User: The target is KptA, a putative RNA 2'-phosphotransferase from Nostoc, possibly just one domain of it, and the binder is an antibody Fv.

Target: MSDSRLVKISKYLSKYLRHTPDAIGIKLAPSGWVAVDELLTACAKNKFPISRQKLEAVVESNEKQRFSFDSTGTLIRANQGHSIKVDLQVSAQ

Starting Fv: VH: QVQLQQSGAELVKPGASVKLSCKASGYNFTYYAMQWVKQRPGQGLEWIGEIYPLAGYTNYNQKFKGKATLTVDTSSSTAYMQLSSLTSEDSAVYYCANPIGYNYYWGQGTTLTVSS VL: DVVMTQTPLSLPVSLGDQASISCRSSQSLSFDGTSLLFHWYLQKPGQSPKLLIYKVSKLASGVPDRFSGSGSGTDFTLKISRVEAEDLGVYFCSQNLSDTLTFGGGTKLEIK

A model of the two together, with the target as the first chain:
Amino acid sequence: MSDSRLVKISKYLSKYLRHTPDAIGIKLAPSGWVAVDELLTACAKNKFPISRQKLEAVVESNEKQRFSFDSTGTLIRANQGHSIKVDLQVSAQ
Amino acid sequence: QVQLQQSGAELVKPGASVKLSCKASGYNFTYYAMQWVKQRPGQGLEWIGEIYPLAGYTNYNQKFKGKATLTVDTSSSTAYMQLSSLTSEDSAVYYCANPIGYNYYWGQGTTLTVSS
Amino acid sequence: DVVMTQTPLSLPVSLGDQASISCRSSQSLSFDGTSLLFHWYLQKPGQSPKLLIYKVSKLASGVPDRFSGSGSGTDFTLKISRVEAEDLGVYFCSQNLSDTLTFGGGTKLEIK
């Protein structure tokens, strides 16, 4: 089966923002957040480069709201589905 | 202000190589893959490939593998394209381009003329 | 590879006419119900292409509201409600949903 690039990116981010962030050398804050710059750098070093434009498209078109940017656009997290301990504080603010 | 400034026109002989440059400013060079596009006179736009500056990862249109080589120098925020074994079919305007945020920016183009 | 087919290839108009340009892709450009990596460019003679409409329907900075874009899936349309002389040139659609960036063949908007 041939997946689109955006589908491949979405699956990749789900794996590393929910399950095994340390496998690509990133560390999530207790709230599940990581800096976008840190994420993109780690992805490139692990031979899965993601342009910011395609990252934004995956976050923006996420029907199931799998990912969010913070209000400044500098942090990203998965919104649910973590297999590691995080405190998402999912109530508004 | 985002700018993509390309090197000047080139006149070269068949069989030679040429290296074209695209200097970026006004954005974080490492965030966005630099695109390269060919346009022959009276013809449409052909995508050559892209380079992700942070790791130097490249993705080429199959038609240009072996013809084009993309590199970057992150310390100077400059992308390069080398074209090898030039023929008259390589005579074209070459653009670098980059979608930054929701805006899309093109360089001014570099005219390459391959003539005996 | 995603093939982008534009029609018509040449569109002669009088100033003040409405113009409509079609772009059809060989594969759906939808991801989660949207086509965020579909864009239109205008190239005037002797110039580089310039972004005109992004994300199917959003006007680039400085583009007048006589331009509009619409479509989804495989079928996309650019319209100009009243053509002005500054609108003449070649219009290209593009997609980057796939691993490649591909362009339509272009539509030349010209007088008469």

What is the site like?

Advisor: It is mostly helical, mixing hydrophobic target residues such as L6, L40 and A57 with charged ones such as R52, K54 and E60, while loops contribute P49, S51 and R66. Numbering runs sequentially along each chain, without an antibody scheme. All structures and binding changes here are computed by a model, not measured.

User: What happens with light F31L and light L37D?

Advisor: They are predicted to diminish binding sharply. In CDR-L1, F31 lies against target L6, V7, S10, V58 and S61, and L37 against L6, Q53, K54 and A57. The variant has no reliable pose, perhaps because aspartate brings charge into a partly hydrophobic patch. The start remains the working design.

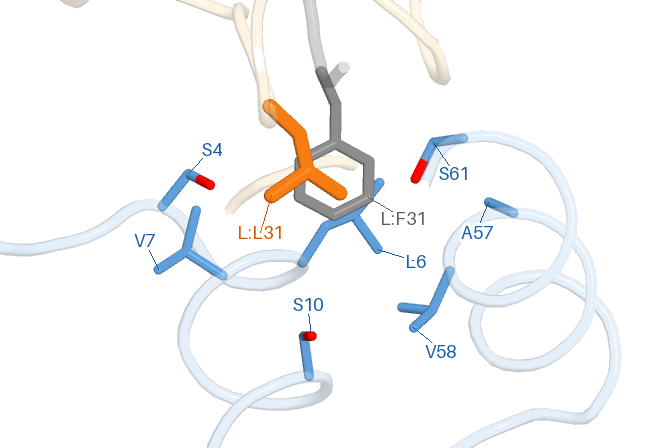
Light F31L near target L6, V7 and V58, with the old side chain gray, the new one orange and target residues blue. Throughout, dashed lines are the polar contacts of just the one model drawn; the text goes by what most predictions agree on, which may be fewer bonds.

User: And light D32Q with light N96I?

Advisor: Predicted binding diminishes greatly. D32 in CDR-L1 touches target S61 and the like-charged E63, while N96 in CDR-L3 grazes Q53 and K54. Removing charge repulsion sounds helpful, but the model cannot place this variant confidently, and the old contacts don't explain why.

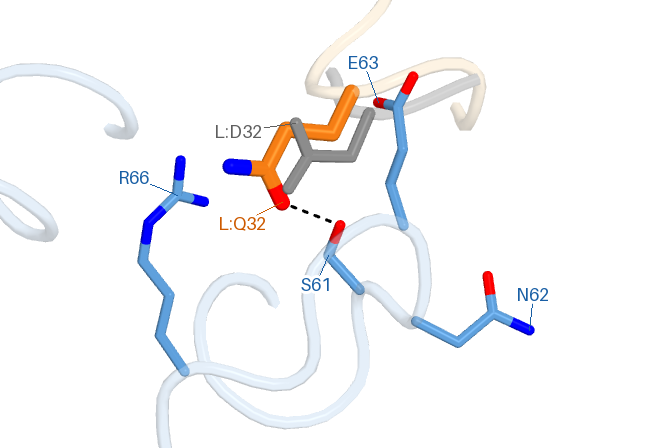
Light D32Q beside target S61, E63 and R66.

User: How about heavy Y57F and light D99S?

Advisor: This pair is predicted to diminish binding severely. Y57 in CDR-H2 rests on target P49, and D99 in CDR-L3 forms a salt bridge with R5. No dependable pose emerges. Phenylalanine keeps the ring, so the lost charge is the likelier suspect.

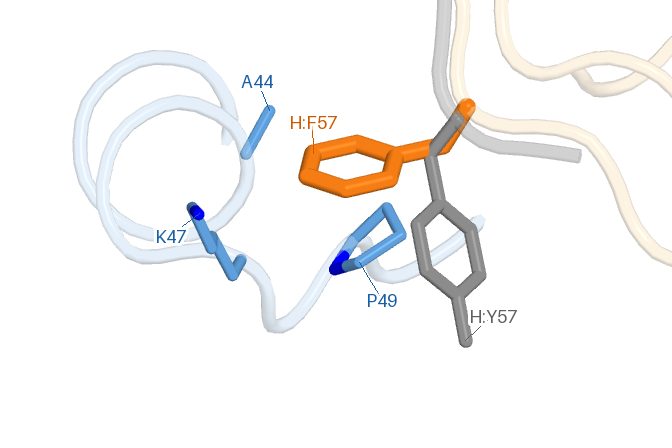
Heavy Y57F near target A44, K47 and P49.

User: What about heavy Y31F with light F31E?

Advisor: Predicted binding stays about level, and the working design stands. Heavy F31 in CDR-H1 still touches target D37 and R52 but loses the tyrosine residue's hydrogen bonds to them. Light E31 makes no lasting contact, so the light F31 ring appears dispensable, at least in this pairing.

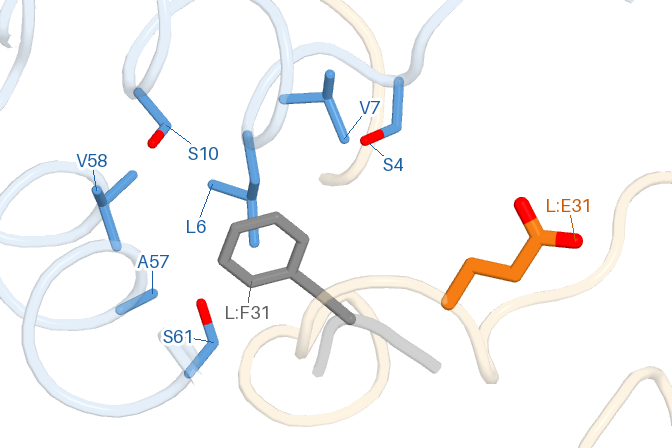
Light F31E near target L6, V7 and S61.

User: Heavy G101V, light F31L and light D99S?

Advisor: The model predicts greatly diminished binding. G101 in CDR-H3 only brushes target E56, while the light mutations shrink the side chain beside L6 and remove the charge facing R5. Without a trustworthy pose, their effects cannot be separated.

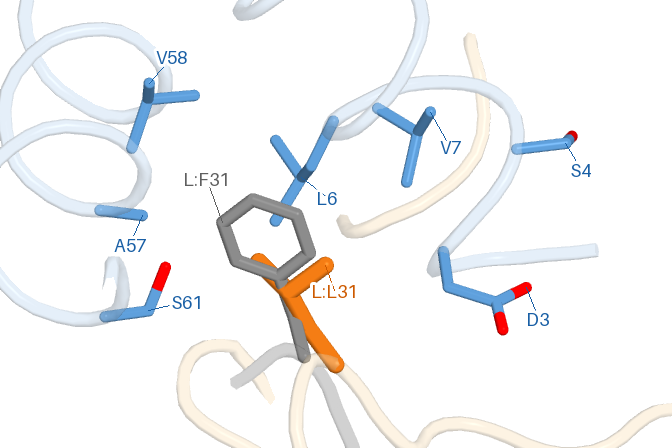
Light F31L near target L6, V7 and V58.

User: What do heavy A33Y, Y52K and P99L do?

Advisor: They are predicted to diminish binding steeply. A33 in CDR-H1 skims target S51, Y52 in CDR-H2 covers P49 through S51, and P99 in CDR-H3 meets Q53. The pose becomes uncertain, possibly through crowding near S51 or loss of proline's rigidity.

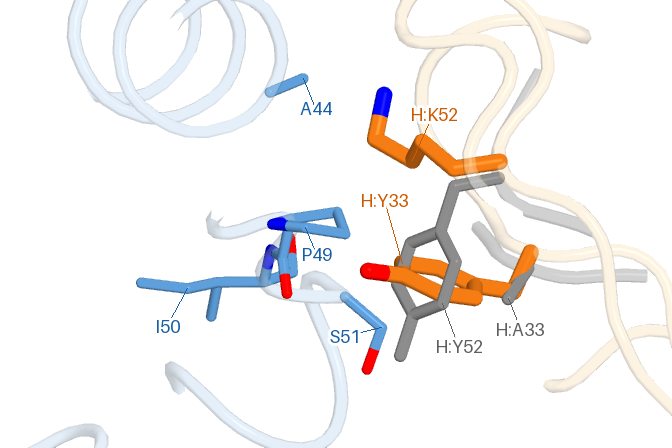
Heavy Y52K and A33Y near target P49, I50 and S51, with the variant overlaid on the earlier pose.

User: And heavy Y52T with light L37F?

Advisor: Binding is predicted to diminish substantially, with no convincing pose. Threonine removes the ring beside target P49, while phenylalanine may be too bulky for leucine's space between L6 and A57.

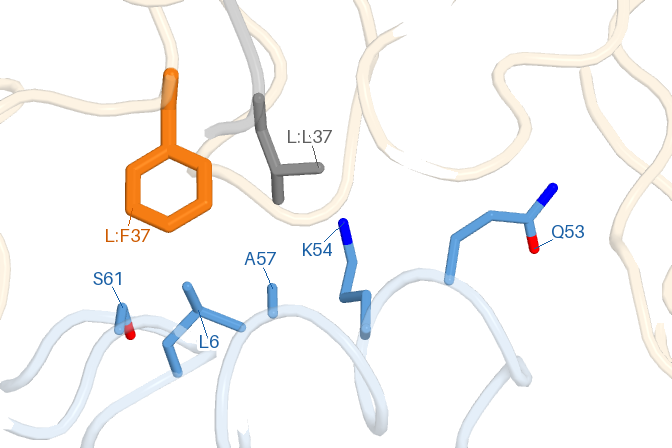
Light L37F among target L6, Q53, K54 and A57.

User: What if heavy Y57F comes with light D99L?

Advisor: That is predicted to diminish binding heavily. The ring facing target P49 loses its hydroxyl, and leucine cannot pair with R5. The pose is unresolved, and the recurrence of Y57F leaves either mutation a possible cause.

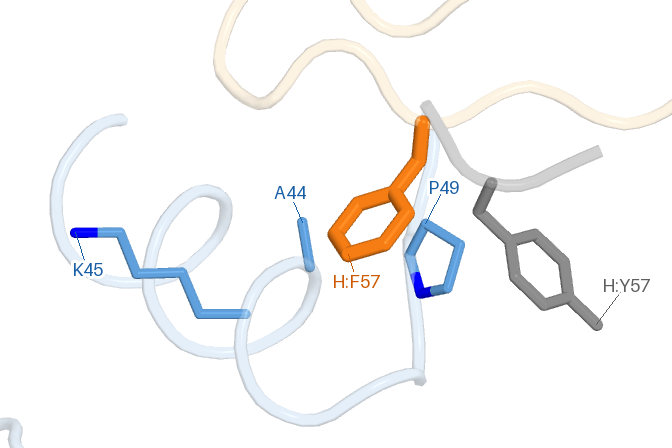
Heavy Y57F near target A44, K45 and P49.

User: How do heavy Y32W and light D99Y fare?

Advisor: Predicted binding diminishes by a wide margin. Y32 in CDR-H1 leans on target R52, where tryptophan needs more room, and Y99 lacks the charge to attract R5. No firm pose results, as in every round replacing D99, though it never changes alone.

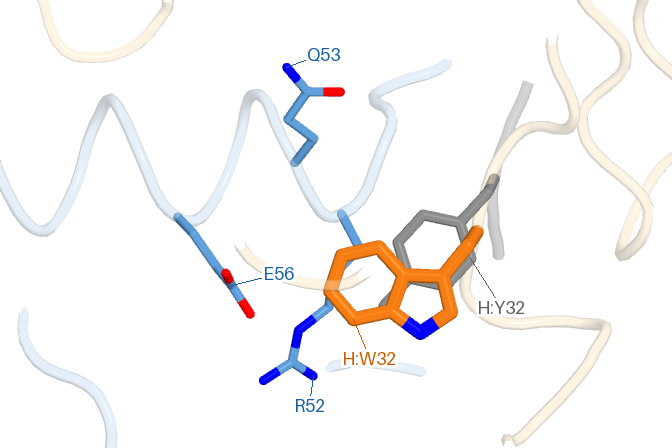
Heavy Y32W beside target R52, Q53 and E56.

User: And heavy Y32K with light L36R?

Advisor: Together they are predicted to diminish binding drastically. Lysine puts positive charge near target R52, and arginine replaces a CDR-L1 leucine nestled against A57, E60 and S61. Repulsion or disrupted packing could explain the lack of a credible pose.

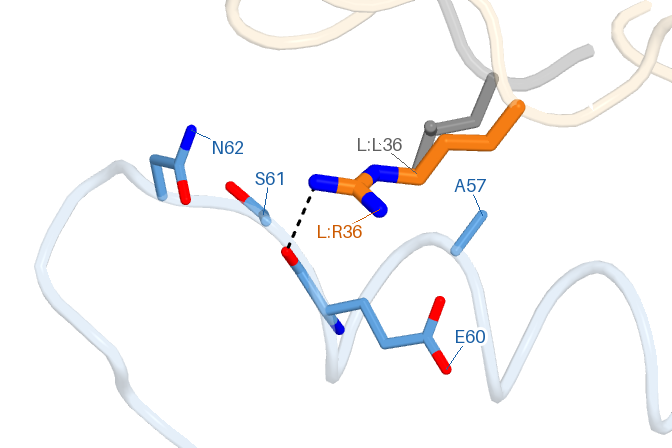
Light L36R near target A57, E60 and S61.

User: What about heavy Y32F, light N96T and light S98P?

Advisor: The prediction is strongly diminished binding. F32 keeps a ring for target R52, and T96 changes a marginal contact. However, S98 in CDR-L3 hydrogen-bonds to K54 through its backbone, which proline could distort. The pose is too uncertain to check this.

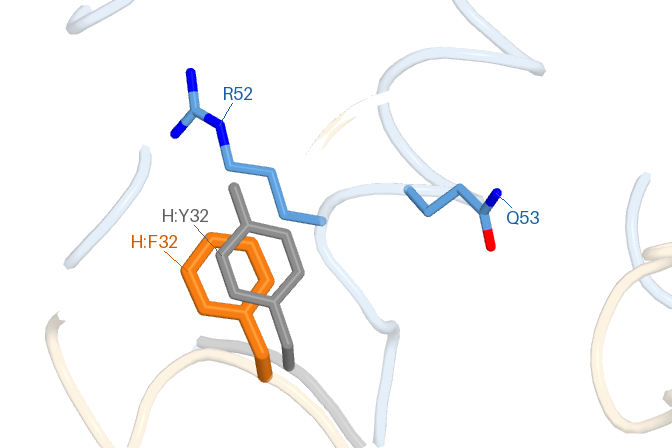
Heavy Y32F near target R52 and Q53, with the variant superimposed on the earlier pose.

User: What comes of heavy A33D and G101Y?

Advisor: They are predicted to boost binding, and this becomes the working design. D33 only grazes target S51, as alanine does, and Y101 has no persistent contact in place of glycine's faint one with E56. These contacts don't explain the gain.

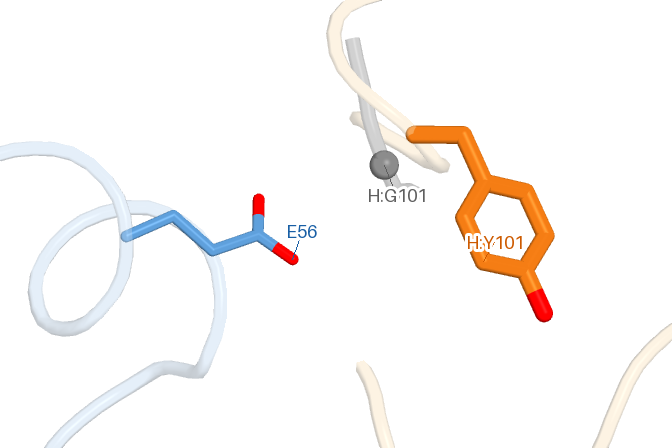
Heavy G101Y beside target E56.

User: From there, heavy D33L and light D32F?

Advisor: Predicted binding diminishes, so neither is kept. L33 settles against target S51, but F32 forfeits the salt bridge that light D32 makes with R66 in the working design. Heavy Y31 also loses its packing against R52, and heavy P99 against Q53. Added hydrophobic contact apparently fails to compensate.

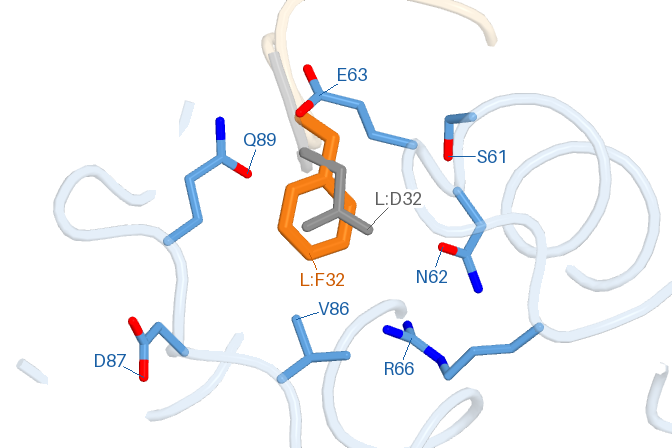
Light D32F near target S61, E63 and R66.

User: Heavy Y57D, heavy Y102K and light D32L?

Advisor: These are predicted to diminish binding and are dropped. D57 still touches target P49, but K102 in CDR-H3 loses tyrosine's packing against E56 and hydrogen bond to E60, despite its complementary charge. Light L32 keeps S61 but cannot pair with R66, and light L36 slips off S61.

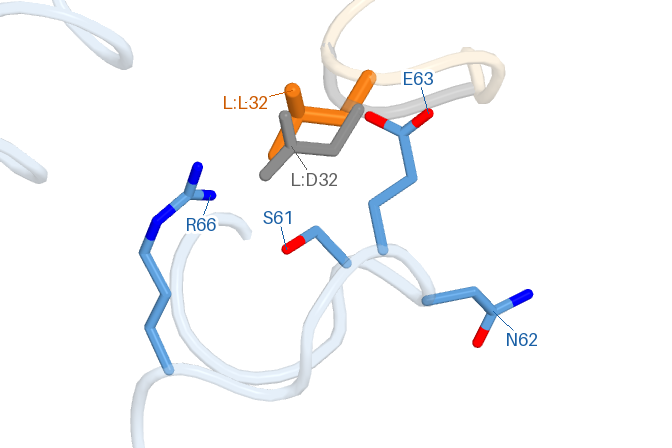
Light D32L near target S61 and R66.

User: What about heavy D33S, Y102F and Y104W?

Advisor: The model expects them to diminish binding, leaving the working design unchanged. S33 skims target S51 and Q53, while F102 gives up the E60 hydrogen bond but spreads across E56, A57 and E60. In CDR-H3, W104 loses tyrosine's hydrogen bond and packing with Q53, a plausible cost. Light D99 also leaves R5.

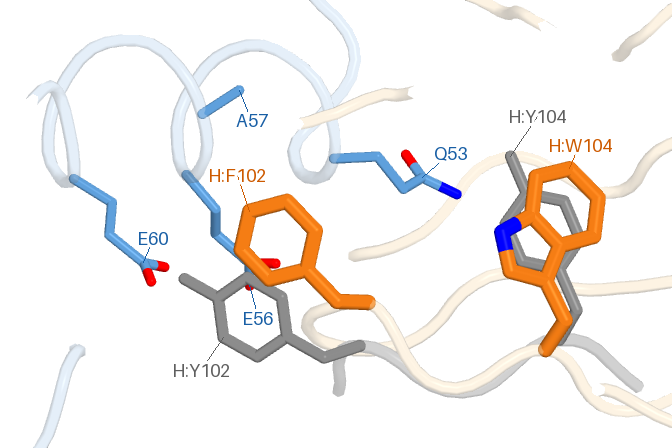
Heavy Y102F and Y104W near target Q53, E56, A57 and E60.

User: And heavy Y32S with A55V?

Advisor: Binding is predicted to get a boost, and both join the working design. S32 retreats to faint contact with target R52 and Q53, while V55 in CDR-H2 reaches P49, where alanine only brushes A44. Heavy Y31 trades packing against R52 for a backbone hydrogen bond with it, touches L40 and hydrogen-bonds to T41. Light L37 leaves Q53, and light S98 loses its K54 bond. Smaller serine may let the heavy chain settle differently, though valine could equally drive the gain.

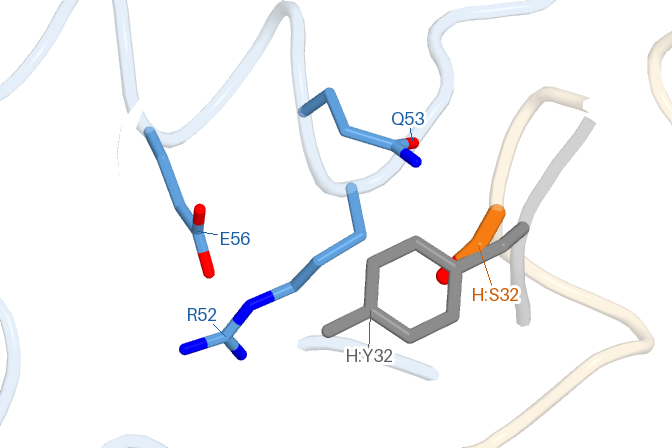
Heavy Y32S near target R52, Q53 and E56.

User: What do heavy Y31A, Y52S and Y102F do?

Advisor: They are predicted to boost binding and are carried forward. A31 gives up target D37, L40 and T41 and scarcely reaches R52, S52 releases P49 through S51, and F102 swaps the E60 hydrogen bond for added packing against A57. Heavy D33 loses its bonds to S51, Q53 and K54 in the previous working design but hydrogen-bonds to the R52 backbone. Heavy T30's backbone also bonds to R52, and heavy L54 gains D37. Removing the rings may let these loops reseat, but no mutation can be credited alone.

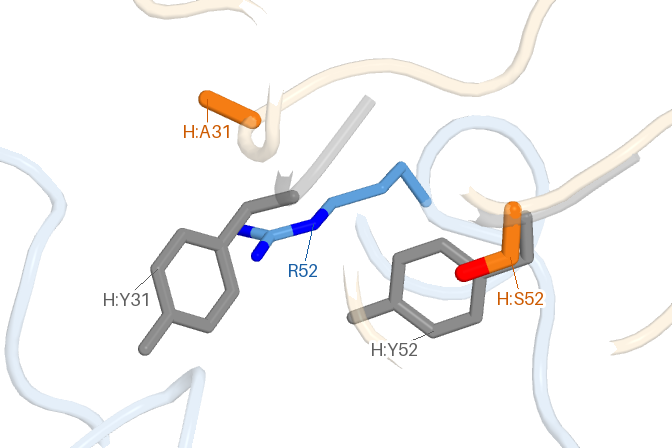
Heavy Y31A and Y52S near target R52, with the old binder overlaid on the new pose.

User: Which design is best overall?

Advisor: This latest one, with heavy Y31A, Y32S, A33D, Y52S, A55V, G101Y and Y102F and an unchanged light chain. It is predicted to bind far better than the start, with moderate confidence in its interface.

Its sequence: VH: QVQLQQSGAELVKPGASVKLSCKASGYNFTASDMQWVKQRPGQGLEWIGEISPLVGYTNYNQKFKGKATLTVDTSSSTAYMQLSSLTSEDSAVYYCANPIYFNYYWGQGTTLTVSS VL: DVVMTQTPLSLPVSLGDQASISCRSSQSLSFDGTSLLFHWYLQKPGQSPKLLIYKVSKLASGVPDRFSGSGSGTDFTLKISRVEAEDLGVYFCSQNLSDTLTFGGGTKLEIK

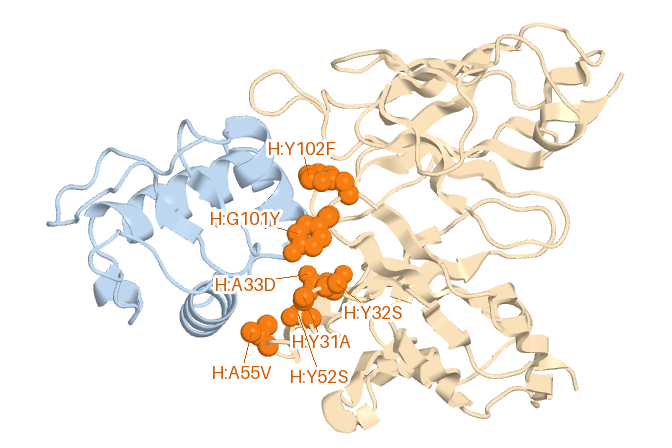
The final complex, with the target pale blue, the binder pale orange and mutated side chains as orange spheres.

User: So what does this target want from a binder?

Advisor: The predictions favor hydrophobic packing along its helices, edged by polar bonds. Light L36, L37 and L97 cover target L6, A57 and their neighbors, joined by the seemingly less essential light F31. Heavy L54 and V55 meet D37, L40, T41 and A44, heavy Y57 rests on P49, and heavy P99 on Q53. Aromatic heavy Y101 and F102 lie along E56, with F102 extending to A57 and E60.

Around R52, they favor small side chains at heavy 31, 32 and 52, with hydrogen bonds from heavy T30 and D33. Light D32 and K55 supply opposite charges for R66 and E60, while light N96 and S98 hydrogen-bond to K54.

They argue against charge at light 36 or 37, extra bulk at light 37, proline at light 98, lysine at heavy 102 and replacing light D32. Changing light D99 also looks risky, although its R5 salt bridge is absent from the final interface. Every round combines mutations, so these position-by-position preferences remain inferences.